Scientist: The target is the plasmid replication, integration and excision activator from Microbacteriaceae.

Target sequence: MPVKKTGLPVISETYFGGPAYAVGEVEQLMEFENGQAVKQQHDPRTNKPMWTVRVFDADPEAPKGQGEVTVKIVSATHPTLPPELPGLPFRPVIFDDLVVVPYVKEGAGRPRVAYSLRAGGIRPAIVKKAGDS

Starting minibinder: SDEEYYEMVVDILMAFAERNGDPERSRRILRESMEKAKDNPKMLRYLREAERRMKKLFAALEAENQ

Structure prediction before any mutation:
Amino acid sequence: MPVKKTGLPVISETYFGGPAYAVGEVEQLMEFENGQAVKQQHDPRTNKPMWTVRVFDADPEAPKGQGEVTVKIVSATHPTLPPELPGLPFRPVIFDDLVVVPYVKEGAGRPRVAYSLRAGGIRPAIVKKAGDS
Amino acid sequence: SDEEYYEMVVDILMAFAERNGDPERSRRILRESMEKAKDNPKMLRYLREAERRMKKLFAALEAENQ
Repeated sequence: MPVKKTGLPVISETYFGGPAYAVGEVEQLMEFENGQAVKQQHDPRTNKPMWTVRVFDADPEAPKGQGEVTVKIVSATHPTLPPELPGLPFRPVIFDDLVVVPYVKEGAGRPRVAYSLRAGGIRPAIVKKAGDS
Repeated sequence: SDEEYYEMVVDILMAFAERNGDPERSRRILRESMEKAKDNPKMLRYLREAERRMKKLFAALEAENQ
């Protein structure tokens, strides 16, 4: 399917190869002027506030050396993260209405494709212990 | 089983260490995990193994970058 300017819808679990793992807190996505935060950005399509969260995936098929990624969340209210996994400072999440927006990232070398991530919601992922039956 | 969960914890920590490439951040995360597991000696044993694996990973990355 062609990628429209609104991006490519994907299923969160498919994109991340399982749950995404949130690191840190959900932050307001701020607009900056002169290096100073002035107001929270709003999604122009829905006029809802925008938030960010940093996540990583533990998919063994993921490319090595990729860091955390930022997911923008469009939500009328501050999204709530689930509790941390026992023994880890990571919070397992699934994104609702996840959209991947490819763009060309310019640099000193060869241009490359990068991805921007936007979601309409975030909810807890169920992470089951192996052998839970 | 609990052991399978502890193995998953180690796998997640190693994935984090491999992806972010920042040994100091990975060590901080591991210390935080050990604190969270302070009353769980079995999990601590797995976390010490993760620490050993992280040390090897970071030593290999340092050698590769030379």

Colleague: All structures and binding outcomes here are computed predictions, not measurements.

Scientist: What happens with the binder mutations Phe16 to Ala, Arg19 to Met and Asn20 to Glu, all in helix 1?

Colleague: They are predicted to be harmful, so the starting design remains the current lead. Ala16 cannot reach target Val23 as Phe16 does. Met19 makes new backbone hydrogen bonds but forfeits the salt bridge to target Asp57, and Glu20 adds little contact.

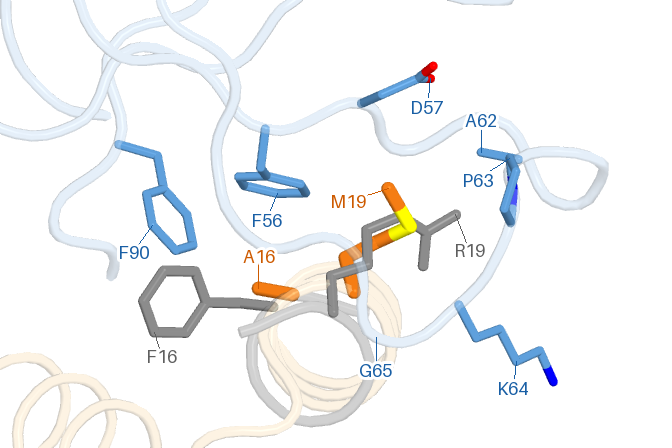
Arg19 to Met and Phe16 to Ala near target Phe56, Asp57 and Phe90, with old side chains gray, new ones orange and target residues blue. These views use one predicted model apiece and draw its polar contacts as dashes; the text goes by what most predictions agree on, which may be fewer bonds.

Scientist: And Glu18 to Arg in helix 1, with Gly21 to Glu in the following loop?

Colleague: This mutant is more likely to bind, by the model, and becomes the current lead. Where Glu18 only grazes the target, Arg18 forms a backbone hydrogen bond with target Gly65. Glu21 brushes that same loop and binder Arg19 gains contact with target Gly67, suggesting a closer fit.

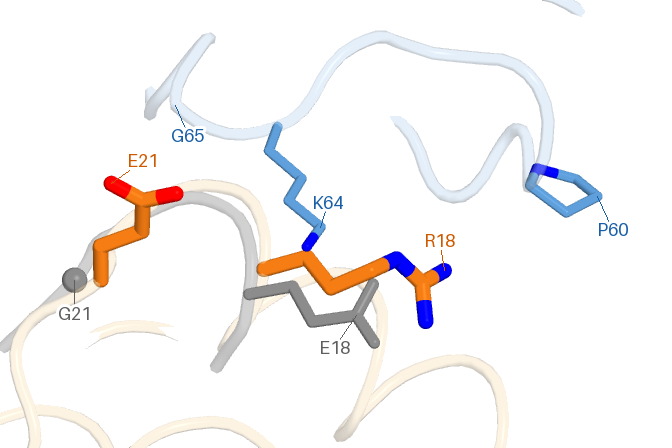
Glu18 to Arg and Gly21 to Glu beside target Lys64 and Gly65.

Scientist: What about Glu21 to Arg, Arg25 to Tyr and Glu64 to Leu?

Colleague: They are predicted to destabilize the complex greatly. Arg21 rests against target Lys64, but salt bridges disappear between binder Arg25 in helix 2 and target Glu68, and between binder Glu64 in helix 3 and target Lys64. Neutral replacements cannot pair those charges.

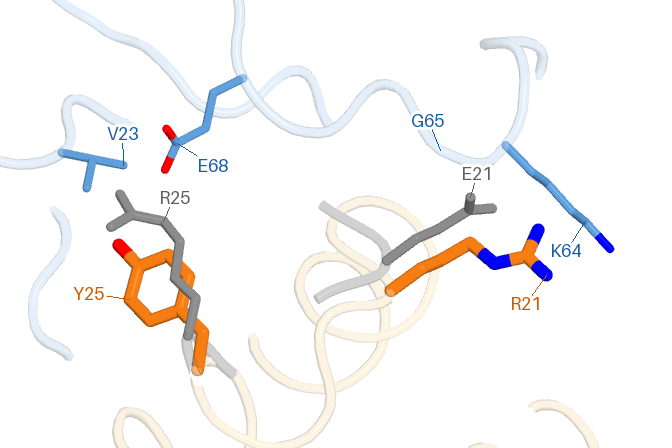
Arg25 to Tyr and Glu21 to Arg near target Lys64 and Glu68.

Scientist: Glu4 to Arg, Tyr5 to Asn and Glu32 to Lys?

Colleague: Predicted binding suffers badly. All three positions let go of the target: Glu4 leaves its Ala130 and Gly131, Tyr5 its Pro86, and Glu32 its Pro89. Asn is probably too short to replace tyrosine's packing and hydrogen bond.

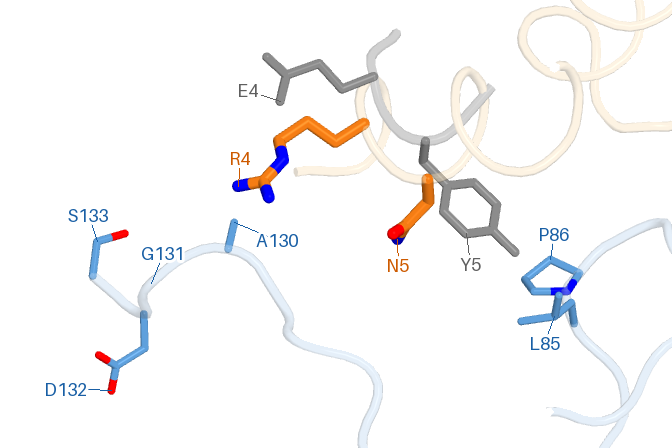
Glu4 to Arg and Tyr5 to Asn near target Pro86 and Ala130.

Scientist: How do Arg18 to Tyr, Ile29 to Phe and Ser33 to His fare?

Colleague: They are predicted to be very harmful, and the binder cannot be placed reliably. In the current lead, Ile29 meets target Pro89 and Phe90, while Ser33 hydrogen-bonds to target Gly87. Larger rings might crowd this face of helix 2.

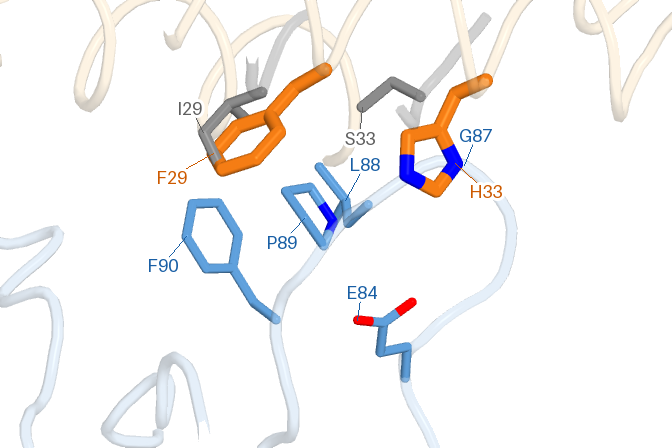
Ser33 to His and Ile29 to Phe with target Gly87, Pro89 and Phe90.

Scientist: And Glu21 to Gly with Ile29 to Ala?

Colleague: The pair is predicted to be harmless but no better, so the current lead stays. Gly21 gives up a faint contact and Ala29 only skims target Pro89 and Phe90, suggesting that neither original side chain is essential.

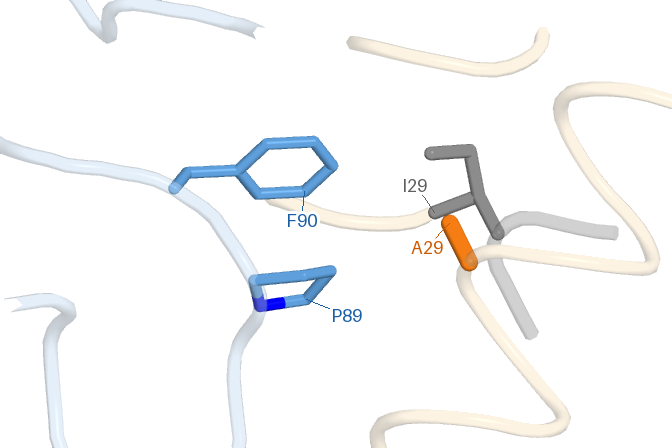
Ile29 to Ala beside target Pro89 and Phe90.

Scientist: Val9 to Ile, Glu21 to Gln and Leu61 to Phe?

Colleague: This mutant is far less likely to bind, by the model. Local contacts don't explain it: Ile9 adds target Leu85, Gln21 meets target Gly65, and Phe61 retains target Lys64. However, binder Glu32, Lys36 and Met43 lose contacts along target residues 87 to 89, perhaps reflecting a shifted fit.

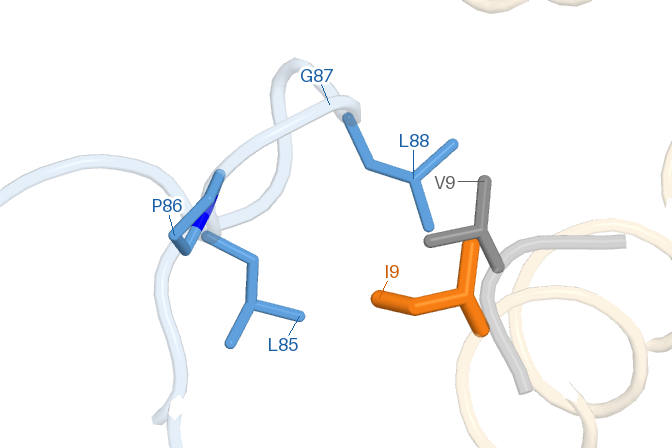
Val9 to Ile near target Leu85 and Leu88.

Scientist: What comes of Arg19 to Lys, Glu32 to Pro and Ser33 to Gln?

Colleague: The complex is predicted to be less stable. Gln33 gains packing, but Lys19 lacks the salt bridge to target Asp57 and Pro32 leaves target Pro89. Binder Ile12 also loses target Phe56. Proline may additionally distort helix 2.

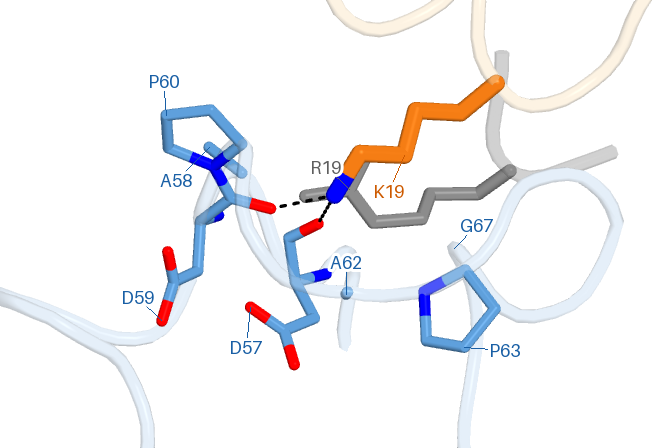
Arg19 to Lys beside target Asp57, Asp59 and Ala62.

Scientist: Ala15 to Ser, Phe16 to Leu and Arg19 to Phe?

Colleague: The model finds these very harmful and gives no dependable placement. The original residues meet target Ala58, Phe56 and Asp57, respectively, so the mutations may spoil both hydrophobic fit and charge pairing.

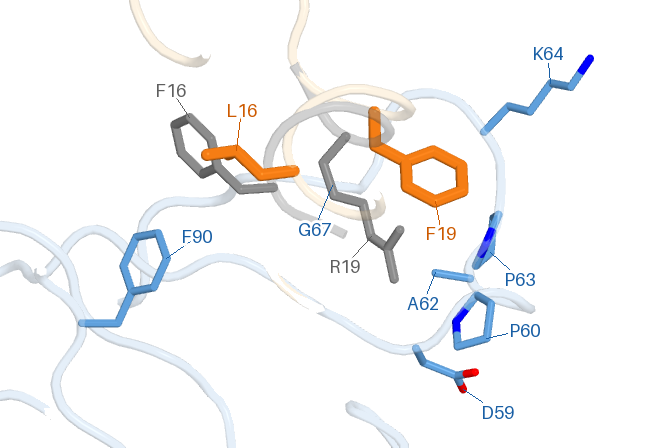
Arg19 to Phe and Phe16 to Leu with target Asp59, Gly67 and Phe90.

Scientist: How about Met8 to Tyr, Asn20 to Thr and Ile29 to Ala?

Colleague: They are predicted to stabilize the complex, and this mutant becomes the current lead. In helix 1, Met8's contact with target Val127 gives way to Tyr8 lying against target Leu85 and hydrogen-bonding to target Tyr21, a setting suited to a ring with a hydroxyl. Thr20 meets target Glu68 more fully, while Ala29 loosens its contacts. No single mutation can be credited.

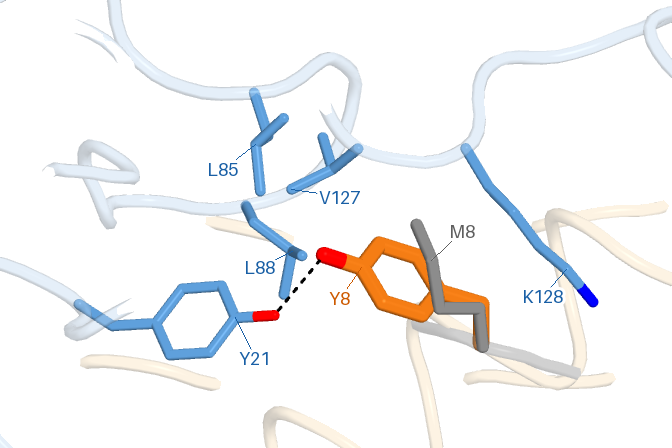
Met8 to Tyr among target Tyr21, Leu85 and Val127.

Scientist: From there, Arg19 to Gln and Lys56 to Arg?

Colleague: Predicted binding is essentially unchanged, and neither is kept. Gln19 trades the salt bridge with target Asp57 for contact with target Phe56, retaining its backbone bond to target Gly67. Binder position 56 stays off the interface.

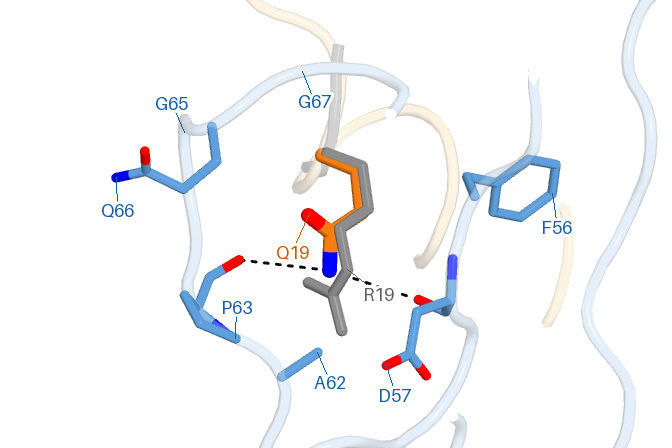
Arg19 to Gln near target Phe56, Asp57 and Gly67.

Scientist: Phe16 to Ser, Arg25 to Lys and Lys36 to Arg?

Colleague: A large destabilization is predicted. Lys25 and Arg36 preserve the salt bridges to target Glu68 and Glu84. Suspicion therefore falls on small, polar Ser16, which loses target Val23 and probably covers target Phe56 and Phe90 poorly.

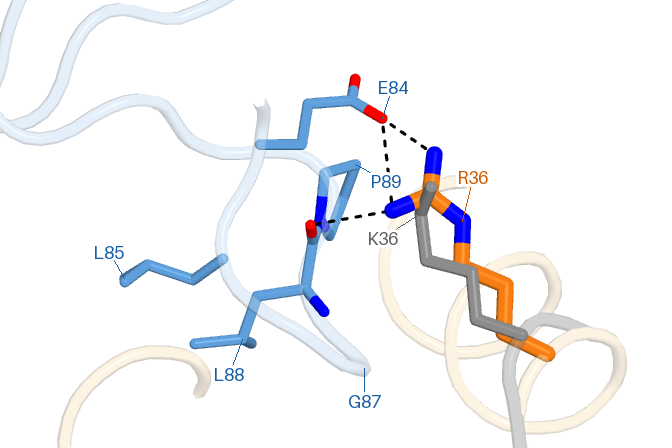
Lys36 to Arg beside target Glu84, Leu88 and Pro89.

Scientist: What if Arg19 to Gln comes with Arg28 to Glu and Glu32 to Gln?

Colleague: The model rates that harmless, leaving the current lead in place. Gln19 hydrogen-bonds to the target backbone at Pro63 and Gln66, possibly offsetting the lost salt bridge. Gln32 still meets target Pro89, and position 28 makes no lasting contact.

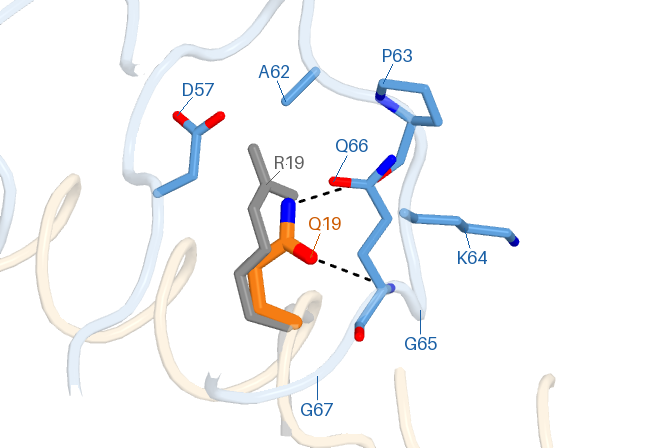
Arg19 to Gln with target Asp57, Pro63 and Gln66.

Scientist: Leu13 to Arg, Arg18 to Phe and Glu21 to Tyr?

Colleague: Binding becomes much less likely, by the model, with no trustworthy arrangement. Leu13 normally sits against target Leu88, where burying a charge could be costly. The new rings might also disturb contacts with target Gly65.

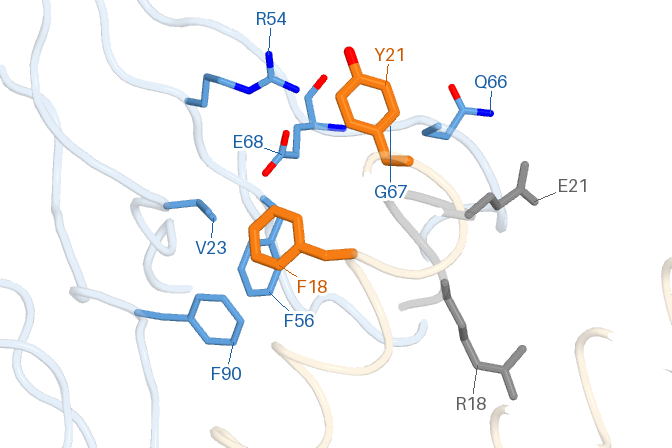
Glu21 to Tyr and Arg18 to Phe, overlaid on the current lead's pose, near target Gln66, Gly67 and Glu68.

Scientist: And Tyr5 to Glu with Ile12 to Val?

Colleague: That pair is predicted to be harmful. Val12 keeps the same hydrophobic partners, whereas Glu5 loses tyrosine's hold on target Pro86 and Lys128 through Ala130. This seems the likelier cause, though valine may also pack less fully.

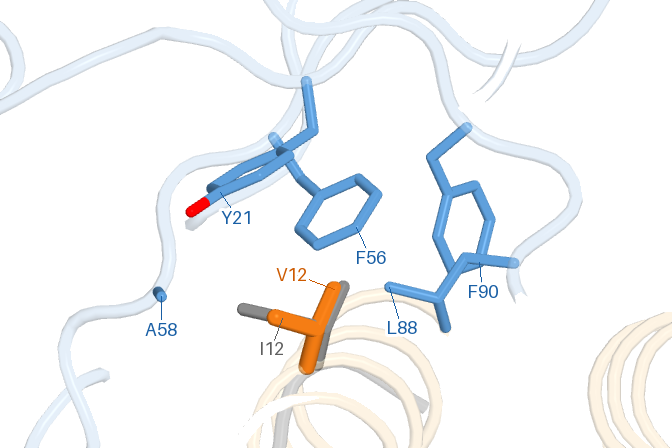
Ile12 to Val among target Tyr21, Phe56, Leu88 and Phe90.

Scientist: Arg19 to Gln, Arg27 to Lys and Met54 to Ile?

Colleague: The predicted effect is neutral, so the current lead stands. Gln19 exchanges target Asp57 for backbone hydrogen bonds along the target loop from Pro63 to Gly67. Binder positions 27 and 54 don't engage the target before or after.

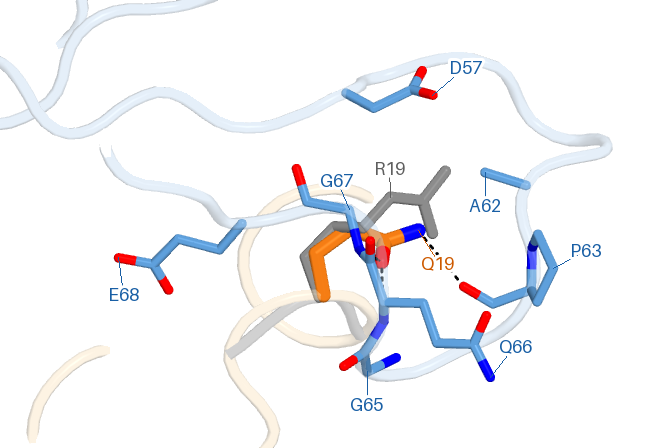
Arg19 to Gln beside target Pro63, Gly65 and Gly67.

Scientist: What about Tyr5 to Ile, Arg18 to Met and Arg25 to Ser?

Colleague: They are predicted to be severely destabilizing. Met18 removes a positive charge near target Lys64, but that apparently cannot compensate for Ile5 losing target Pro86 and Ser25 losing the salt bridge to target Glu68.

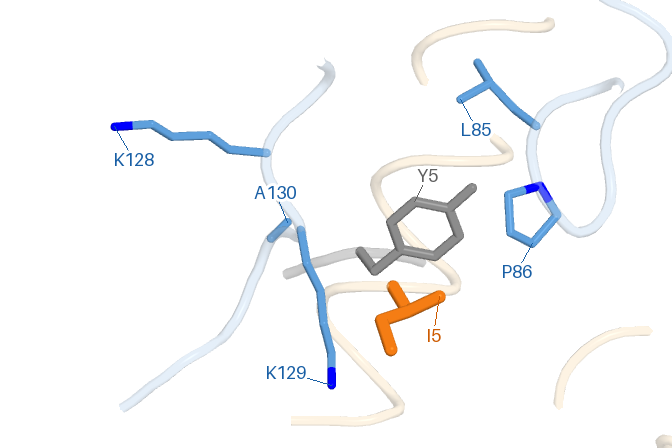
Tyr5 to Ile near target Pro86, Lys129 and Ala130.

Scientist: Tyr5 to Val, Val9 to Phe and Ser33 to Met?

Colleague: This mutant is far less likely to bind, by the model, and its position is uncertain. Val5 and Met33 lack the hydroxyls that probably bond to the target backbone at Pro86 and Gly87, and Phe9 may crowd target Leu88.

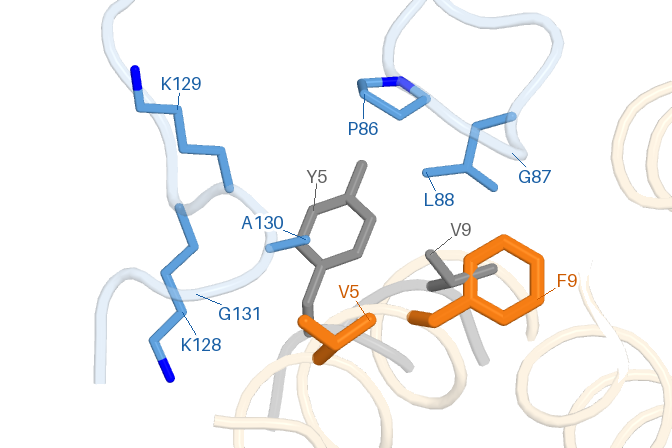
Tyr5 to Val and Val9 to Phe, overlaid on the current lead's pose, near target Pro86 and Leu88.

Scientist: Which design is best overall?

Colleague: The one carrying Met8 to Tyr, Glu18 to Arg, Asn20 to Thr, Gly21 to Glu and Ile29 to Ala. It is predicted to be far more likely to bind than the start, with a confidently modelled interface.

Its sequence is: SDEEYYEYVVDILMAFARRTEDPERSRRALRESMEKAKDNPKMLRYLREAERRMKKLFAALEAENQ

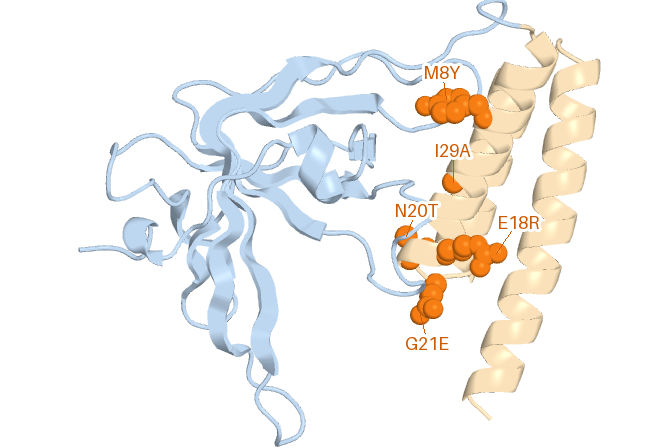
The final complex, with the target pale blue, the binder pale orange and side chains differing from the start as orange spheres.

Scientist: So what does this target want from a binder?

Colleague: The predictions favor a hydrophobic face on helix 1, with binder Val9, Ile12, Leu13 and Phe16 covering the patch around target Phe56, Leu88 and Phe90. Tyrosines at binder positions 5 and 8 combine packing with hydrogen bonds to target Pro86 and Tyr21. On helix 2, they favor positive charges at 25 and 36, facing target Glu68 and Glu84, and a small hydrogen-bonding residue at 33. Binder residues 18 to 21 should lie close along the target loop around Gly65. Position 19 accepts Arg or Gln, and 29 can be small.

Because the mutations come in groups, individual warnings are inferences. Still, the predictions argue against replacing binder Tyr5, shrinking Phe16, removing the charge at 25, or putting extra bulk or charge at 9, 13 and 33, against the target loop around Leu88.